The target is UPF0147 protein ENF95_01535: MDIETIIQALSQIKDDRTVPKNIRASCEECIKDLQNENEELSVRINACISTLDEVSNDPNIPSYTRTQIWNIVSMLEALQHSS

The starting antibody Fv, with its heavy chain (HC) and light chain (LC) each numbered sequentially, is: VH: QVQLVQSGAEVKKPGSSVKVSCKASGGTSGSNDVSWVRQAPGQGLEWMGWINTLRGITNYAQKFQGRVIITADESSNTAYMELNSLKSEDTAVYYCAKGKLELIDVATVRVILILDIWGQGTMVTVSS VL: DIVLTQTPLSLPVSLGDQASISCRSSQSLLDSDGDSALHWYLQKPGQSPKLLIYKASNRFSGVPDRFSGSGSGTDFTLKISRVEAEDLGVYFCSQDDLDQSGTFGAGTKLELK

Modelled complex:
Amino acid sequence: MDIETIIQALSQIKDDRTVPKNIRASCEECIKDLQNENEELSVRINACISTLDEVSNDPNIPSYTRTQIWNIVSMLEALQHSS
Amino acid sequence: QVQLVQSGAEVKKPGSSVKVSCKASGGTSGSNDVSWVRQAPGQGLEWMGWINTLRGITNYAQKFQGRVIITADESSNTAYMELNSLKSEDTAVYYCAKGKLELIDVATVRVILILDIWGQGTMVTVSS
Amino acid sequence: DIVLTQTPLSLPVSLGDQASISCRSSQSLLDSDGDSALHWYLQKPGQSPKLLIYKASNRFSGVPDRFSGSGSGTDFTLKISRVEAEDLGVYFCSQDDLDQSGTFGAGTKLELK
Repeated sequence: MDIETIIQALSQIKDDRTVPKNIRASCEECIKDLQNENEELSVRINACISTLDEVSNDPNIPSYTRTQIWNIVSMLEALQHSS
Repeated sequence: QVQLVQSGAEVKKPGSSVKVSCKASGGTSGSNDVSWVRQAPGQGLEWMGWINTLRGITNYAQKFQGRVIITADESSNTAYMELNSLKSEDTAVYYCAKGKLELIDVATVRVILILDIWGQGTMVTVSS
Repeated sequence: DIVLTQTPLSLPVSLGDQASISCRSSQSLLDSDGDSALHWYLQKPGQSPKLLIYKASNRFSGVPDRFSGSGSGTDFTLKISRVEAEDLGVYFCSQDDLDQSGTFGAGTKLELK
């Protein structure tokens, strides 16, 4: 499991036009945070998790998308613990 | 070298409950998800459910919905499986297991848990 | 629910024999990347299961190269090129998805003739 794999997963949601715009924008923000090589990996991961936590609580999030977001958070948490 | 150590064998009466513990030791590497699997004597393996120990999110197999409660205590690195309303058919060895997460379908963001670390098993006998 | 059907249920062998165990899934396990989420475990008597093969053909760390997995979609095979005494036990195929209940095949007991 690496950060590029997680970015690929976020891109699937970002590019899915059936997903509301605000949720797609949050996934794009996470990608930018993860790619910010001026920050430590743990800081980048925590920033992304914080954004995705907000998204998962959105009352308009489709159930399928919420599941995808939680899978991505699980991958980020695993990556953080393995490093 | 993460190791999973389970609580000891139990003998229970029908209608009672059992709570099996699973303590992780030897580090924090890998997934935070803990799965529970049981095996009746001479039978195959049966999934019961899993928990993400950091977020408390659970998923239960339909067969056990309403009878199983899976919990975790992050401070002690311990997960628990409680099975209620025990019947003789619940006599089995109960395993906890952990593993690594693998993204298997990028398009749908499908993730699996590959179980590479298993506890030693806890024998639960339900008899009158 | 995905049903995994293993054949044979019992496989008597002599040491040094080649062994082959089949697992068939009621639904395709193939993903968009061409991988199949089908795993193989060995359970020796009195022990917990141990992972042998993950995603159809990948040997887990420390697993001898006499074990090989193949197949895709619905049909999968585990082969042992030369059976050793330590290989005896029950072999299970499994599928698992973080979002749904996993399932196991009924098992194939590899035992001496």

All structures and binding outcomes here are computed predictions, not measurements.

If HC E102D and V109R are engineered into this first template, the target is predicted to find it a looser partner. Both sit in CDR-H3, where E102 only grazes target M1, while V109 nestles against target A9, Q68 and I72 and makes a backbone hydrogen bond with N71. The variant cannot be placed reliably, but a long, charged arginine seems ill suited to that largely nonpolar patch.

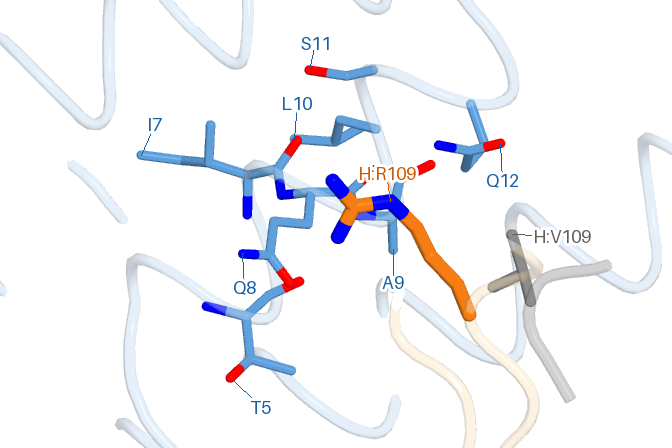
HC V109R laid onto the template's pose near target Q8, A9 and Q12, with the old side chain gray, the new one orange and target residues blue. Here and below, any dashes link polar atoms that lie close in one sampled model; the discussion ignores those that don't recur across predictions.

In round two's variant, HC V109A with LC A56V, the modelled interaction is weakened. LC A56, in CDR-L2, has no steady contact with the target. Alanine at HC 109 removes the methyl branches that valine offers to target A9 and I72, a plausible cost, though no dependable pose confirms it.

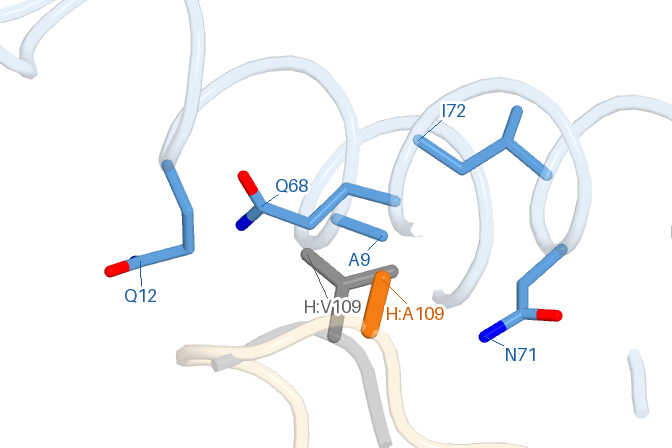
HC V109A beside target A9, Q68 and I72.

Following HC V109Y and LC D99Q, the target is expected to be bound worse than by the template. Tyrosine may be too bulky for valine's site, while glutamine removes the charge from a CDR-L3 residue resting against target T67. The new contacts are uncertain, and either mutation could be responsible.

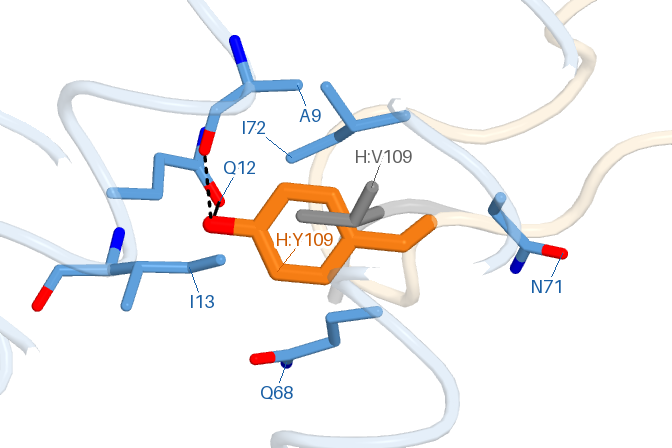
HC V109Y among target A9, I13, Q68 and I72.

Round four introduces HC S29N and T108Y, making a looser predicted partner. S29 in CDR-H1 brushes target H81, and T108 in CDR-H3 forms a backbone hydrogen bond with target Q68. Even a backbone bond can depend on how side chains shape a loop, so a large ring might disturb it, but the variant's placement is unresolved.

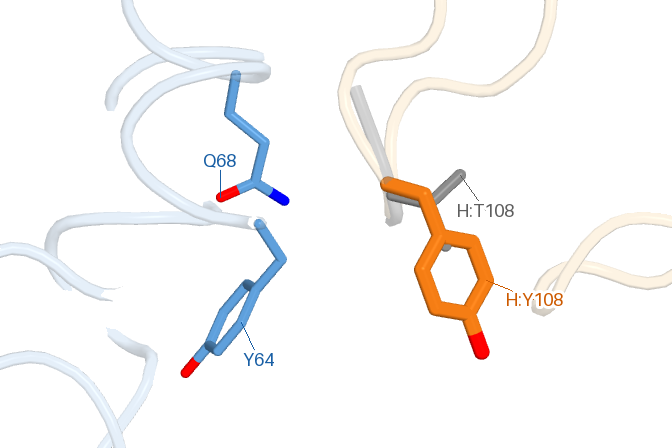
HC T108Y with target Y64 and Q68.

With HC L101F and V109F, the computed interaction weakens. In the template, L101 of CDR-H3 lies against target S74 and M75, and V109 against target A9, Q68 and I72. Phenylalanine keeps both positions hydrophobic, which suggests that shape matters too, although no trustworthy pose shows where the rings go.

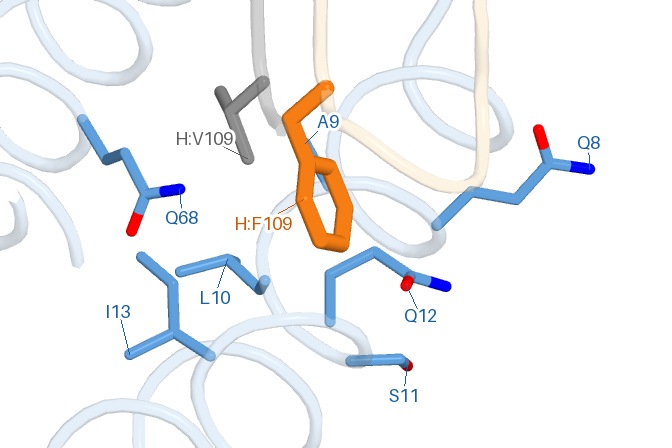
HC V109F overlaid on the template's pose near target A9, Q12, I13 and Q68.

After HC L101Y, HC A107G and LC L98A in round six, predicted binding is poorer than the template's. HC A107 only skims target Q12 and Q68, as LC L98 does target N71. Tyrosine could crowd leucine's site at target S74 and M75, and glycine could make CDR-H3 floppier. Without a settled pose, these remain guesses.

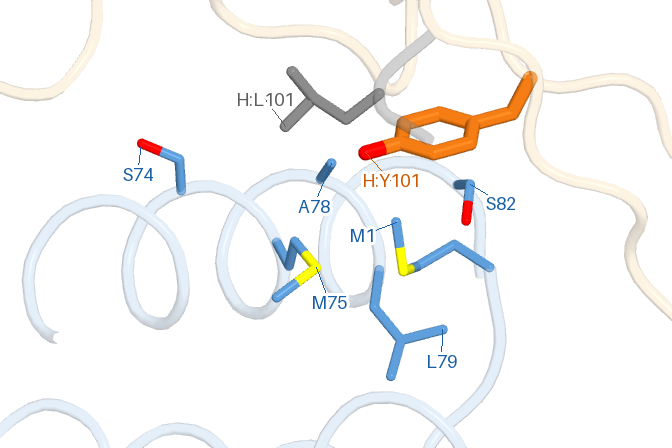
HC L101Y laid onto the template's pose beside target S74, M75 and A78.

If HC V106I and V109I are built in, the target is predicted to find the antibody a tighter partner. Within CDR-H3, position 106 keeps target Q8 and trades Q12 for A9. I109 retains valine's contacts, including the backbone bond to target N71, and also reaches target Q12 and I13. Isoleucine adds a carbon while keeping valine's branch next to the backbone, so it probably fills spare room without reshaping the loop. The mutations share the credit, and both enter the template.

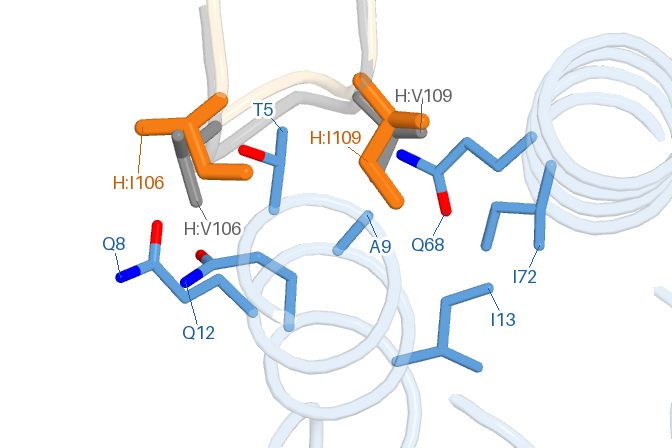
HC V106I and V109I against target Q8, A9, Q12, I13, Q68 and I72.

In round eight's variant, HC N52Y, I106R and I109F, the modelled interaction is greatly weakened. N52 in CDR-H2 hydrogen-bonds to target E77, a geometry that tyrosine is unlikely to reproduce. The isoleucines meeting target A9 also give way to a charge and a ring. No reliable pose emerges, and the loss cannot be divided among the mutations.

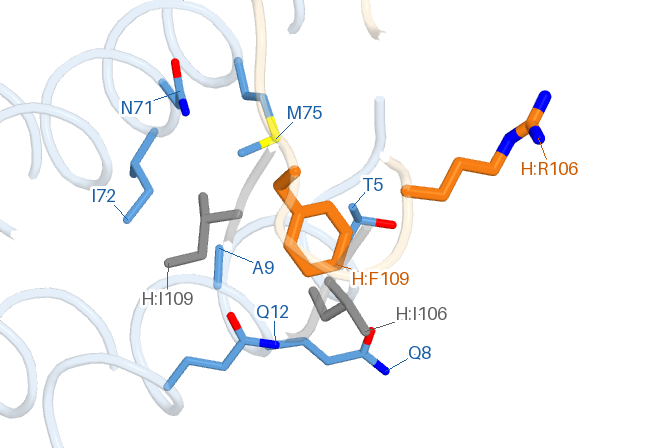
HC I106R and I109F near target Q8, A9, Q12 and I72.

Following HC N52D and I109M, the target is expected to be bound far worse than by the template. Aspartate puts a negative charge where asparagine bonds to the acidic target E77, inviting repulsion. Flexible, unbranched methionine may also fill the site at target A9, I13 and I72 less well than isoleucine. Both readings are inferences, since the variant's contacts are undetermined.

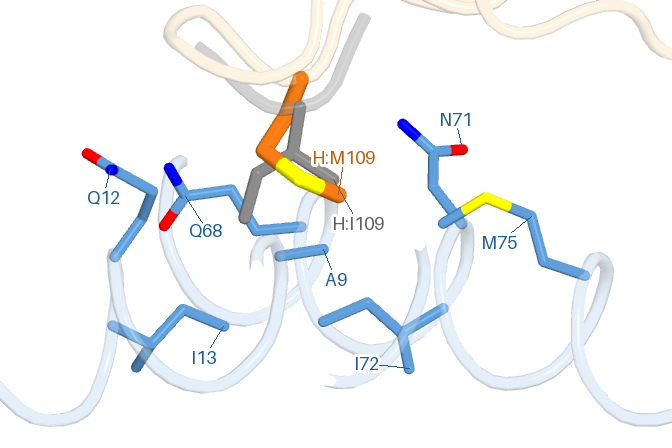
HC I109M among target A9, I13, Q68 and I72.

Engineering in HC L103F and I106L in round ten yields a much looser predicted partner. L103 of CDR-H3 rests against target T5 and M75, and I106 against target Q8 and A9. One mutation adds bulk and the other moves a branch. The complex is too uncertain to inspect, but hydrophobicity alone again appears insufficient.

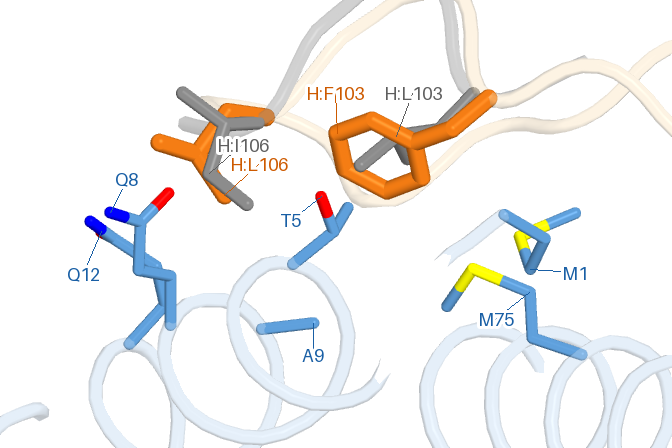
HC L103F and I106L with target T5, Q8, A9 and M75.

With HC L101M alone, the computed interaction is weakened. Leucine contacts target S74 in this template, whereas the methionine variant has no well-defined pose. Here the loss belongs to a single mutation. Together with the phenylalanine and tyrosine variants, it suggests that this spot prefers leucine's compact, branched shape.

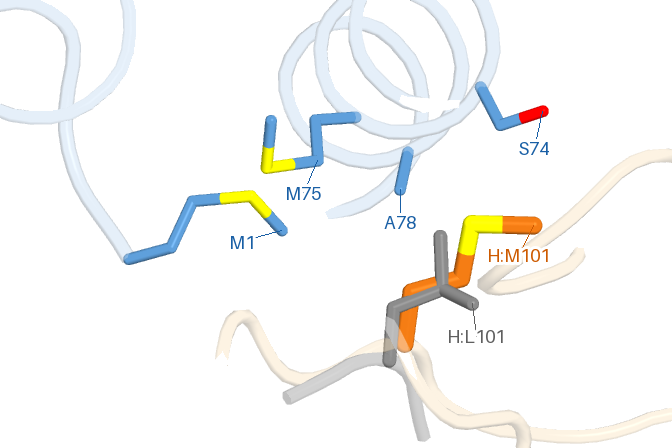
HC L101M beside target M1, S74, M75 and A78.

After HC G30S, L54V and A107K in round twelve, the target is predicted to be bound better than by the template. Position 30 in CDR-H1 lightly touches target A78 before and after, as position 107 does target Q12. In CDR-H2, the shorter V54 only grazes target E77, where leucine sits snugly. These contacts do not explain the gain. All three mutations are carried forward.

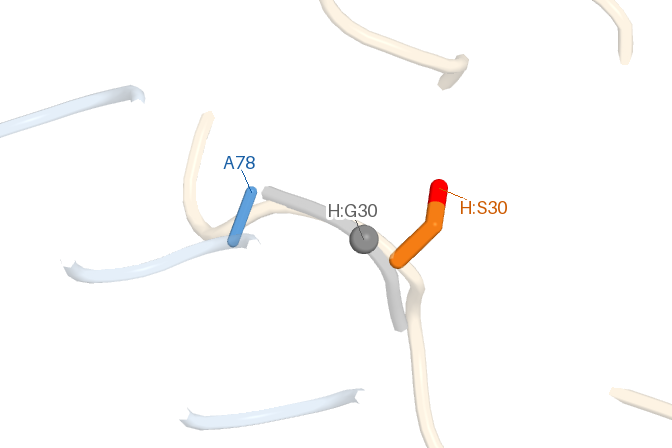
HC G30S next to target A78.

If HC S29V is added, the target is expected to find the antibody a far looser partner. Serine's faint contact with target H81 gives way to no steady contact at all, which hardly accounts for so large a drop. Perhaps small, polar serine supports a CDR-H1 conformation that bigger side chains disturb.

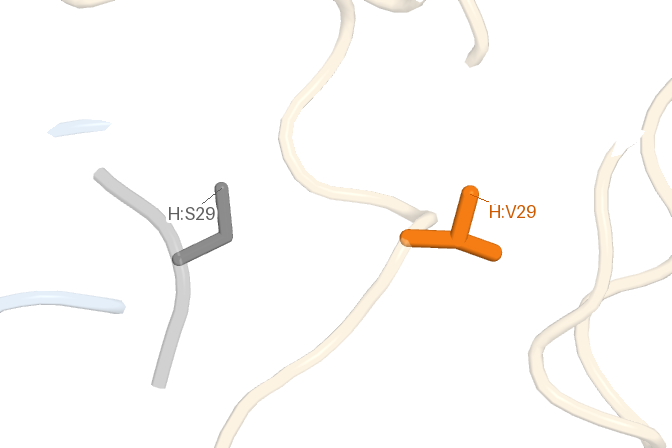
HC S29V, with the template laid onto the variant's pose and no target residue near enough to draw.

In round fourteen's HC D33I variant, the modelled interaction is strengthened. This CDR-H1 residue has only marginal contact with target S74 either way, and the differences appear elsewhere. HC S29 gains a backbone hydrogen bond with target H81 and HC N52 a hydrogen bond to target S74, while HC I109 loses its packing against target Q12. Replacing a charge with a nonpolar side chain may help the neighboring loops settle. D33I joins the template.

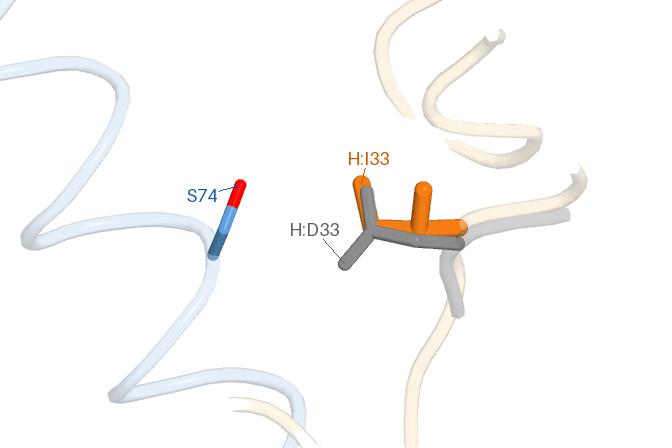
HC D33I next to target S74.

Following HC S29Y and I109A, predicted binding is worse than the template's. Y29 loses the backbone bond to target H81 and merely brushes it. A109 keeps target Q68, I72 and the backbone bond to N71, but no longer reaches target A9 or I13. The backbone bond with target Q68 also shifts from HC T108 to K107. The lost bond at H81 and the reduced nonpolar packing may both contribute, and the template stands.

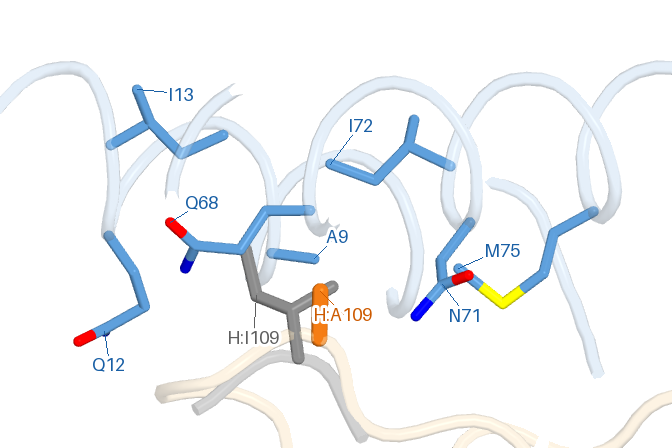
HC I109A among target A9, I13, Q68, N71 and I72.

The best design carries HC G30S, D33I, L54V, V106I, A107K and V109I. It has a confidently modelled interface and is predicted to bind far better than the starting antibody: VH: QVQLVQSGAEVKKPGSSVKVSCKASGGTSSSNIVSWVRQAPGQGLEWMGWINTVRGITNYAQKFQGRVIITADESSNTAYMELNSLKSEDTAVYYCAKGKLELIDIKTIRVILILDIWGQGTMVTVSS VL: DIVLTQTPLSLPVSLGDQASISCRSSQSLLDSDGDSALHWYLQKPGQSPKLLIYKASNRFSGVPDRFSGSGSGTDFTLKISRVEAEDLGVYFCSQDDLDQSGTFGAGTKLELK

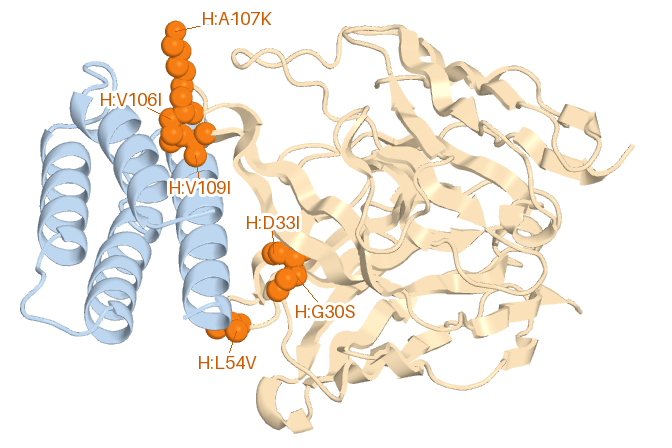
The whole final complex, with the target pale blue, the antibody pale orange and side chains that differ from the start as orange spheres.

On this mostly helical site, the predictions favor a CDR-H3 lined with branched aliphatic side chains. HC I109 is central, spanning target A9, I13, Q68 and I72, with HC I106 alongside at target Q8 and A9. HC L101 covers target S74, HC L103 meets target T5 and M75, and HC V111 meets target N71 and M75. Backbone hydrogen bonds link HC T108 and I109 to target Q68 and N71, respectively.

Around that core, the favored design keeps mostly polar partners: HC S29 for target H81, HC N32 for target E77 and H81, neutral HC N52 for target S74 and E77, and positive HC R55 for salt bridges with target D53 and E77. HC I57 lies against target W70, and LC D99 meets target T67 and hydrogen-bonds to N71. HC N32, R55, I57 and V111 are never varied, so their value is inferred from contacts alone. At HC 33, isoleucine is preferred to aspartate despite little direct contact.

The clearest things to avoid are valine at HC 29 and methionine at HC 101, each of which lowers predicted binding on its own. Combined mutations argue more tentatively against aromatic rings at the CDR-H3 contacts, an acid or a ring at HC 52, and a tiny, flexible or charged residue at HC 109. In the core, the predictions favor modest growth that preserves a side chain's branching.